A lone phenylalanine stands among the charged helical residues at one side of the binding site on ribosome-binding factor A from Rhodopseudomonas palustris. This protein is the target for a 67-residue minibinder. All structures here are computed, and every verdict on binding comes from a prediction about the interface rather than a measurement.

Target sequence: MSRQHQKSSPPGGSTRSLRVGELIRHAVAEILAQGGVHDPVLESHLVTVPEVRMSPDLKLATIYVMPLGGRDEKLVIDALEHHKRFLRGEIAHRVNLKFAPELRFRIDERFAEAERIDKLLRSPAVQKDLEPNSDQD

Starting binder: MTDEELKRALRRHFPFQWRGVFEVAREDPEGTKRFAAKVLGKGGSPELAEALEAFYRAVEQLIAEAQ

Predicted starting complex, target first:
Amino acid sequence: MSRQHQKSSPPGGSTRSLRVGELIRHAVAEILAQGGVHDPVLESHLVTVPEVRMSPDLKLATIYVMPLGGRDEKLVIDALEHHKRFLRGEIAHRVNLKFAPELRFRIDERFAEAERIDKLLRSPAVQKDLEPNSDQD
Amino acid sequence: MTDEELKRALRRHFPFQWRGVFEVAREDPEGTKRFAAKVLGKGGSPELAEALEAFYRAVEQLIAEAQ
């Protein structure tokens, strides 16, 4: 019950927004690991949550996800968006927030991009192009 | 470690996703290992990260032995 909040010294750093982001990250990761959403895509893919970024006013949470193997990224995002009202309620309950933020789901592009490039370099079509001839001869 | 021991361990930590984890690890053990390393580098609970790495390492070993 203390209103003695000191104003943040660094202009870009809200300690509260960083803490809320981390609390939401843990909550989402736990909900997904326990199968609490009851969605076939989310129950068949291990989806981790490397980062959650809060808007400065704490009204929007951008939730970055990585599905194992980089597989079915669009299906995973679509499933998360389909259930975002349920997730928003679960997050607010677990984090004990008075007002639940809006949720936005994104793929963690740093990992997903690296996996896509790696798969392209190892695909049979690319390997066939790298070998000058594999004809009958 | 046997396939049943690994599956039991995966079910403990991922009660719904364990089949998908097992199948992806069989198909792409190196990608699974890189995934675990990236999760560890992103922070989180050290105990969860160590458990995840140990499971992925065991899955990679089992899949390599099956081939």
């Amino acid at each position: 019950m203390s209103r003695q909040h000191q104003k943040s010294s660094p202009p870009g750093g809200s300690t509260r927004s960083l803490r809320v982001g981390e609390l939401i990250r843990h909550a989402v990761a736990e909900i997904l690991a326990q199968g609490g959403v009851h969605d076939p895509v989310l129950e068949s893919h291990l989806v981790t949550v490397p980062e959650v970024r809060m808007s400065p006013d704490l009204k929007l949470a951008t939730i970055y996800v990585m599905p194992l193997g980089g597989r079915d990224e669009k299906l995973v995002i679509d499933a998360l968006e389909h259930h975002k009202r349920f997730l928003r309620g679960e997050i607010a309950h677990r984090v004990n927030l008075k007002f639940a933020p809006e949720l936005r789901f994104r793929i963690d592009e740093r990992f997903a991009e690296a996996e896509r490039i790696d798969k392209l370099l190892r695909s049979p079509a690319v390997q066939k192009d790298l070998e000058p001839n594999s004809d009958q001869d | 470690m046997t396939d049943e021991e690994l599956k039991r361990a995966l079910r403990r930590h991922f009660p719904f996703q364990w089949r998908g984890v097992f199948e992806v690890a069989r198909e792409d053990p190196e990608g699974t290992k890189r995934f675990a390393a990236k999760v560890l580098g992103k922070g989180g609970s050290p105990e969860l990260a160590e458990a995840l790495e140990a499971f992925y390492r065991a899955v990679e070993q089992l899949i390599a032995e099956a081939q």

Each candidate is made from the baseline, the best design so far, and compared with it. Mutations always refer to the binder.

## Candidate 1: Q17F

The Q17F variant is predicted to bind less well. An aromatic ring replaces a hydrogen-bonding amide in helix 2. Neither this variant nor the starting design can be placed reliably on the target, so contacts cannot explain the difference.

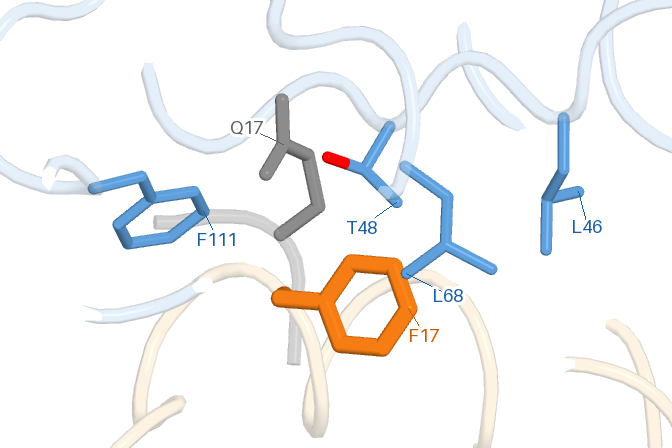
Q17F near target Leu46, Thr48, Leu68 and Phe111 (blue), with the old side chain gray, the new one orange and the old binder overlaid on the new pose. These views use one predicted model apiece and draw its polar contacts as dashes; the text follows the consensus of the predictions, so the two can differ.

## Candidate 2: Q17N

Under Q17N, predicted binding is worse. Asparagine keeps the amide but shortens its reach by one methylene group. The binder's placement remains uncertain.

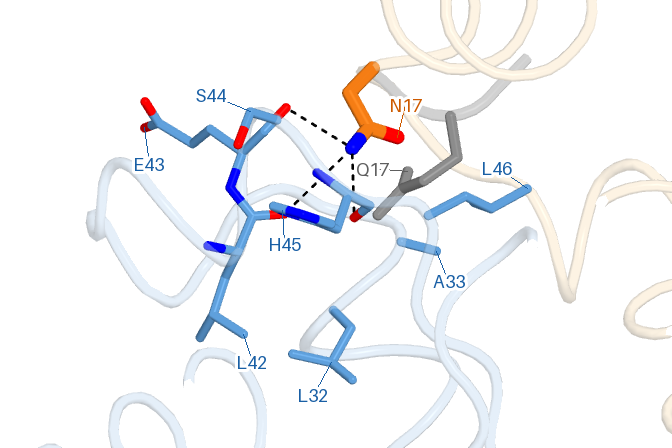
Q17N with target Leu32, Ala33 and Leu42 through Leu46.

## Candidate 3: P15F

With P15F, the design is expected to rank below the baseline. Removing proline may loosen the loop before helix 2, though there is no dependable pose to confirm this.

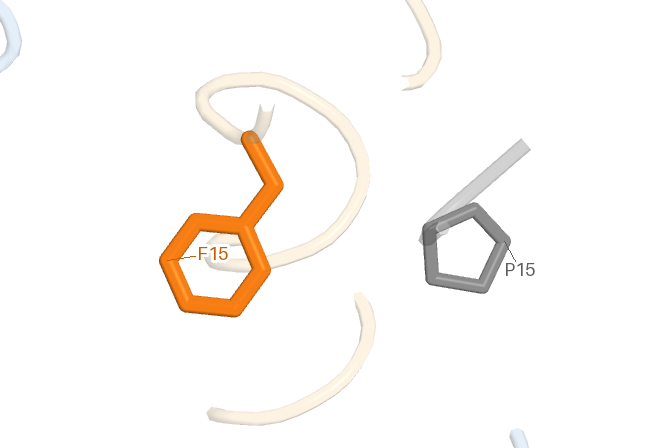
P15F, with the old binder overlaid on the new pose and no target residue close enough to draw.

## Candidate 4: V21W

Compared with the baseline, the binder carrying V21W shows a predicted loss of affinity. Tryptophan may be too bulky for this spot on helix 2, but the docking is too uncertain to identify a clash.

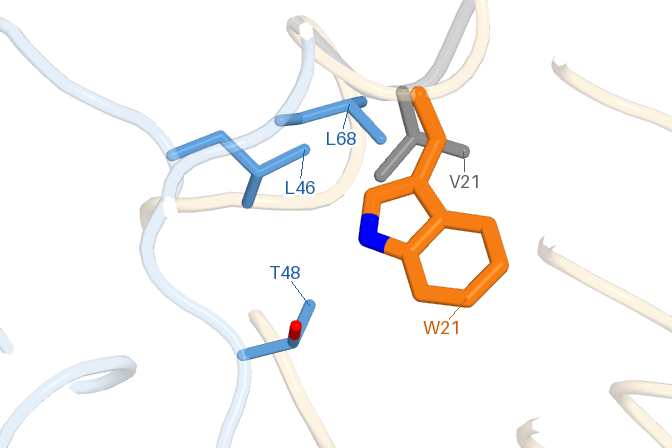
V21W near target Leu46, Thr48 and Leu68, with the old binder overlaid on the new pose.

## Candidate 5: F35M

If the binder takes on F35M, its engagement with the target is expected to suffer. A flexible thioether replaces a rigid ring in helix 3, again without a settled pose to interpret.

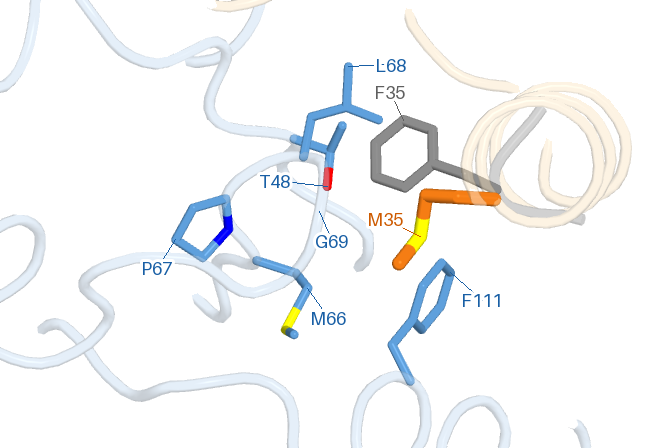
F35M with target Thr48, Met66, Leu68 and Phe111.

## Candidate 6: E27Q

In modelled binding, the E27Q variant is impaired. The mutation removes a negative charge from helix 2 while keeping nearly the same shape. No contacts can be assigned, and the starting design remains the baseline.

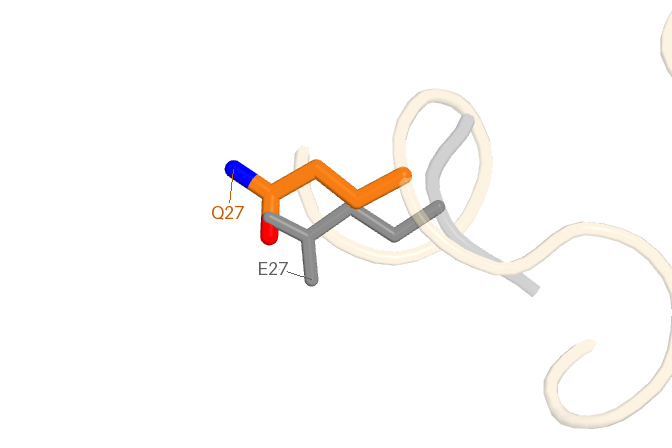
E27Q, with the old binder overlaid on the new pose and no target residue within drawing range.

## Candidate 7: E23D and K38Y

Under E23D and K38Y together, predicted binding is better, and the binder now adopts a well-defined pose. Its Tyr38, in helix 3, rests against target Arg110 and Phe111, while its Asp23, in helix 2, makes no consistent contact. An aromatic ring plausibly suits those neighbours better than lysine, which arginine would repel. Neither mutation is tested alone, however, so neither can claim the credit. Both are carried forward.

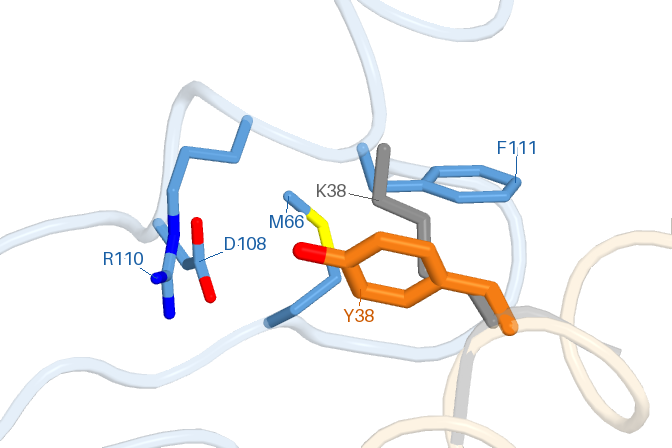
K38Y with target Met66, Asp108, Arg110 and Phe111.

## Candidate 8: V21G

With V21G, the design is predicted to rank far below the baseline. Binder Val21 lies against target Leu46 and Leu68, and with glycine there the pose becomes unreliable. Glycine removes the hydrophobic side chain and may also destabilize helix 2.

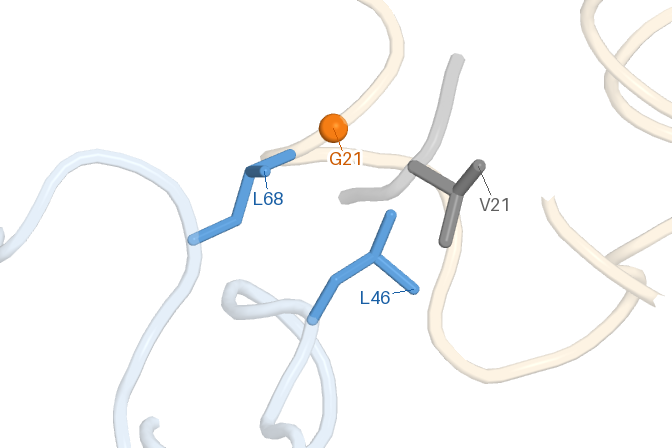
V21G with target Leu46 and Leu68.

## Candidate 9: F35I

Relative to the baseline, F35I brings a large loss of computed affinity. Binder Phe35 sits among target Thr48, Met66, Pro67, Leu68 and Phe111, whereas the variant has no trustworthy placement. Isoleucine is also hydrophobic, so its branching close to the backbone may be the difficulty.

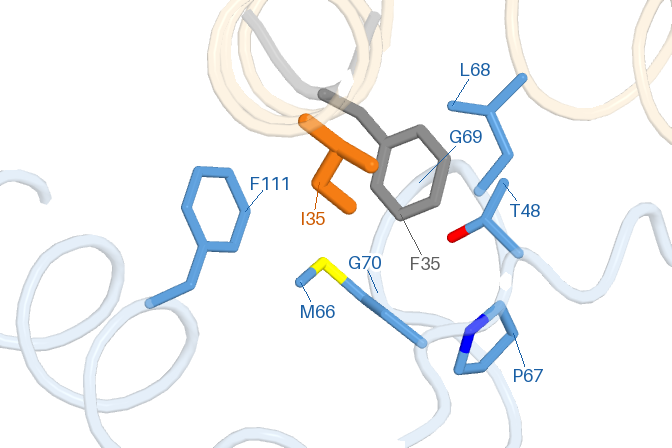
F35I with target Thr48, Met66 through Gly70, and Phe111.

## Candidate 10: V39A

If the binder takes on V39A, its predicted engagement is enhanced. Valine in helix 3 presses against target Thr48, which alanine only grazes. Binder Phe35 gains contact with target Leu46, and binder Lys42 is no longer close to the like charge of target Arg110. The smaller side chain may let the helix settle more comfortably. V39A joins the baseline.

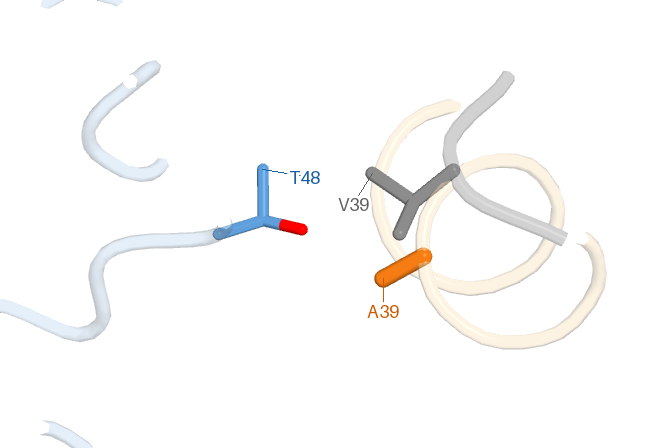
V39A with target Thr48.

## Candidate 11: Q17N

On this baseline, the Q17N variant is severely impaired in predicted binding. Binder Gln17 hydrogen-bonds to the backbone of target Leu32, forms a backbone-to-backbone hydrogen bond with target Glu43, and lies against target Ser44 and His45. With asparagine, the pose is no longer well defined, suggesting that the amide needs glutamine's full reach.

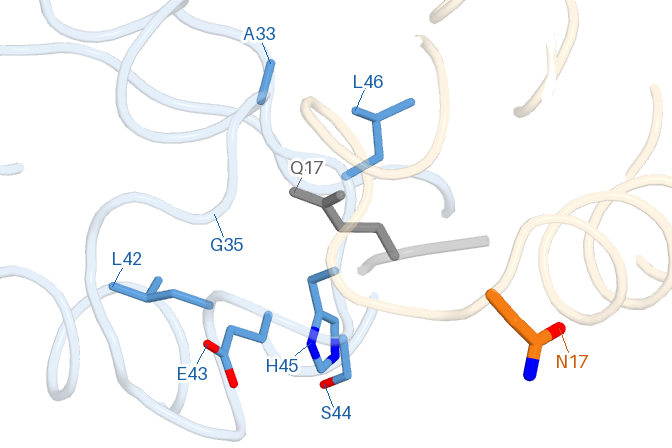
Q17N near target Ala33, Gly35 and Leu42 through Leu46, with the variant overlaid on the earlier pose.

## Candidate 12: S45P

Under S45P, predicted binding is essentially unaffected. In the loop before helix 4, binder Ser45 only brushes target Glu30. Proline instead leans on target His26, and the backbone of binder Gly43 gains a hydrogen bond to target Arg25. These contacts bring no clear benefit, so the baseline stands.

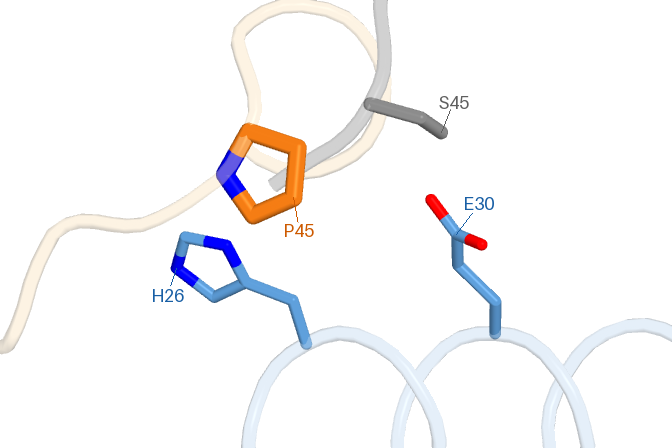
S45P with target His26 and Glu30.

## Candidate 13: G44P

With G44P, the design is expected to rank above the baseline. Both glycine and proline make only glancing contact with target His26, so contacts do not explain the gain. Proline may stiffen the loop in a useful conformation. The mutation is kept.

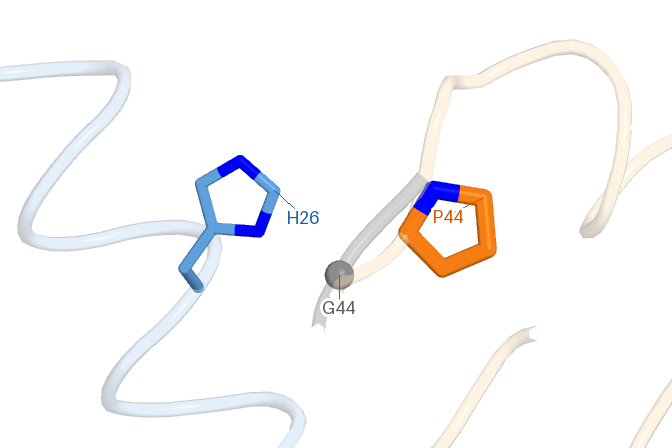
G44P with target His26.

## Candidate 14: S45P

Compared with the baseline that now contains Pro44, the binder carrying S45P shows a predicted gain in affinity. It trades serine's hydrogen bond to target Glu30 for proline's packing against target His26, Ala29 and Glu30. Binder Tyr38 and Ala39 settle against target Asp108 and Thr48, respectively, and the binder's Gly43 backbone hydrogen-bonds to target His26. Binder Phe55 loses contact with target Leu46.

The same mutation is neutral in candidate 12, so the neighbouring proline probably positions this one against the target helix. S45P is carried forward.

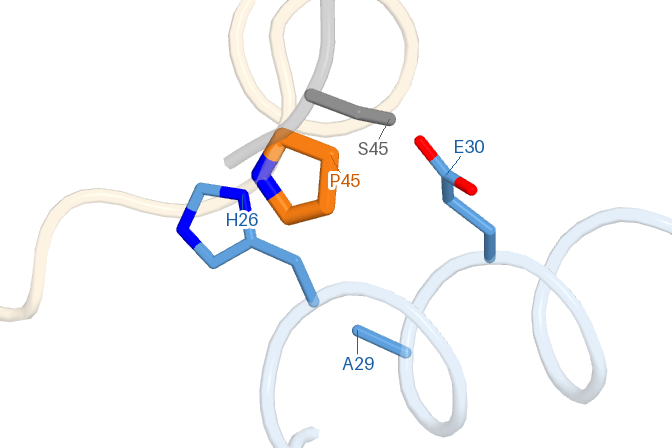
S45P with target His26, Ala29 and Glu30.

## Candidate 15: A64I

If the binder takes on A64I, its engagement is expected to be preserved. Neither side chain at this position, late in helix 4, contacts the target consistently, so the extra hydrophobic bulk seems to have no partner. The baseline keeps alanine.

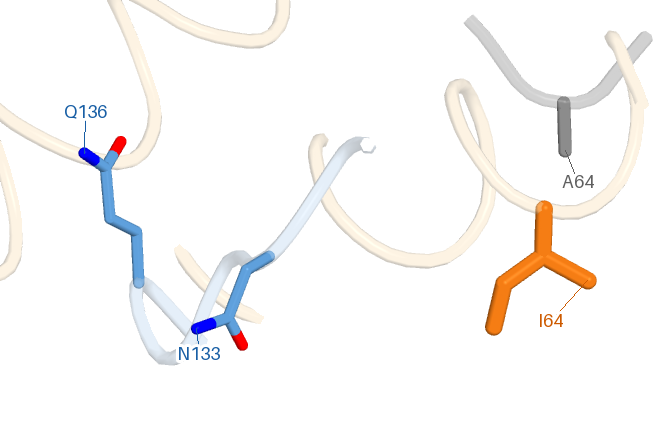
A64I with target Asn133 and Gln136.

## Candidate 16: F35N

In predicted binding, the F35N variant is about unchanged. Asparagine keeps contact with target Met66, Leu68 and Phe111, gives up target Leu46, Thr48 and Pro67, and hydrogen-bonds to the backbone of target Gly69. Elsewhere, binder Gln17 gains a hydrogen bond to the backbone of target Ala33, while binder Val24 and Arg34 meet target Gly69 and Phe111, respectively.

These gains may offset the lost ring. Neither methionine nor isoleucine offers a comparable hydrogen bond, although they are tested on different baselines. The binder retains Phe35.

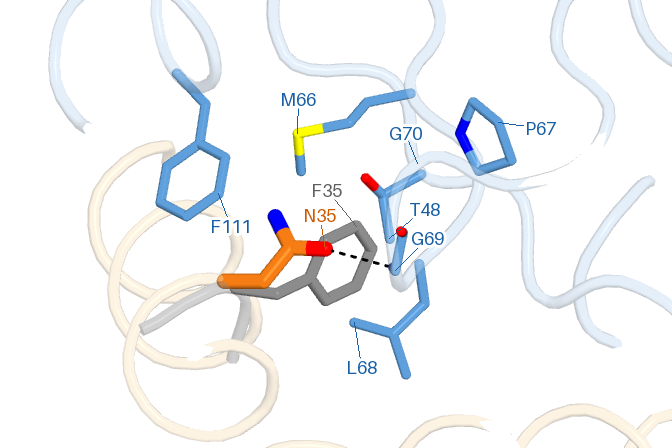
F35N with target Thr48, Met66, Leu68, Gly69 and Phe111.

## Candidate 17: F16G

Under F16G, modelled binding is far worse. Binder Phe16, in the loop before helix 2, covers target Gln34, Gly35 and Glu43, whereas glycine offers only a backbone hydrogen bond to target Ala33. Binder Gln17 also rearranges, losing its hydrogen bonds to target Leu32 and Glu43 and its contact with target Ser44. It instead rests against target Leu32 and Ala33 and bonds to the backbone of target Val47. The ring therefore seems both to bury surface and to orient its neighbour, and it stays.

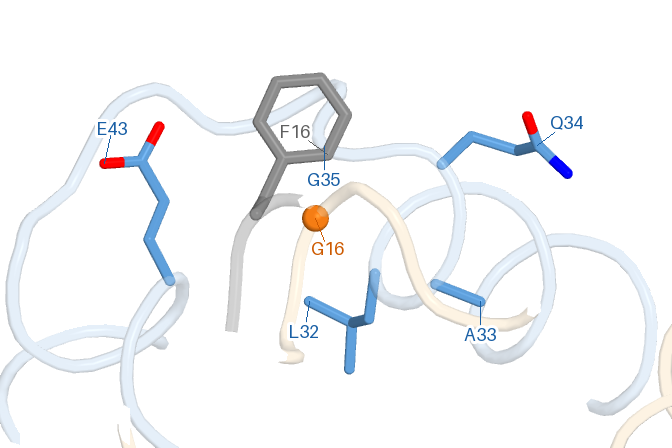
F16G with target Leu32 through Gly35, and Glu43.

## Candidate 18: F55L

With F55L, the design is predicted to rank above the baseline. Phenylalanine in helix 4 contacts target Leu68, while leucine just skims target Leu46, and binder Gln17 gains packing against target Glu43. Less direct contact does not readily explain a gain, but the smaller residue may let the binder seat better. F55L is kept.

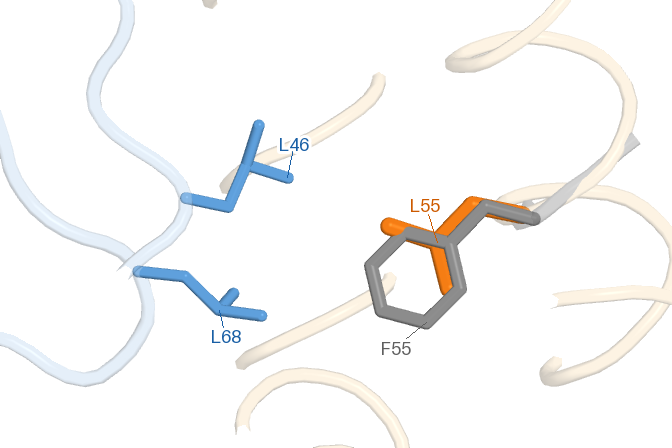
F55L with target Leu46 and Leu68.

## What the target wants

Candidate 18 is the best design overall. It carries E23D, K38Y, V39A, G44P, S45P and F55L, and is predicted to bind far better than the start, with a confidently modelled interface.

Final binder: MTDEELKRALRRHFPFQWRGVFDVAREDPEGTKRFAAYALGKGPPPELAEALEALYRAVEQLIAEAQ

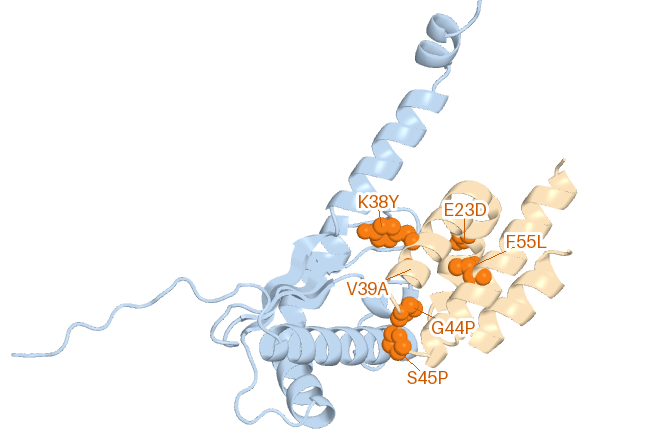
The final complex, with the target pale blue, the binder pale orange and side chains that differ from the start as orange spheres.

The predictions favor a binder with an aromatic ring at position 16 and a glutamine at 17, long enough to hydrogen-bond to the backbone of target Leu32 and Leu42. A compact hydrophobic residue at binder position 21 suits target Leu46 and Leu68. Position 35 accepts either phenylalanine for broad packing or asparagine for a hydrogen bond to the target backbone. Binder Tyr38, tested only alongside Asp23, lies against target Pro50, Met66 and Phe111 and hydrogen-bonds to target Asp108.

Around this core, the models favor a binder with a small residue at 39, leucine at 55 and proline at both 44 and 45, the second proline helping only once the first is present. Salt bridges link binder Glu27 to target Arg71, and binder Arg34 to target Glu115 and Asp118.

The predictions disfavor glycine at binder position 16 or 21, a shortened amide at 17 and isoleucine at 35. With less structural support, they also argue against phenylalanine at 15 or 17, tryptophan at 21, methionine at 35 and removing the charge at 27.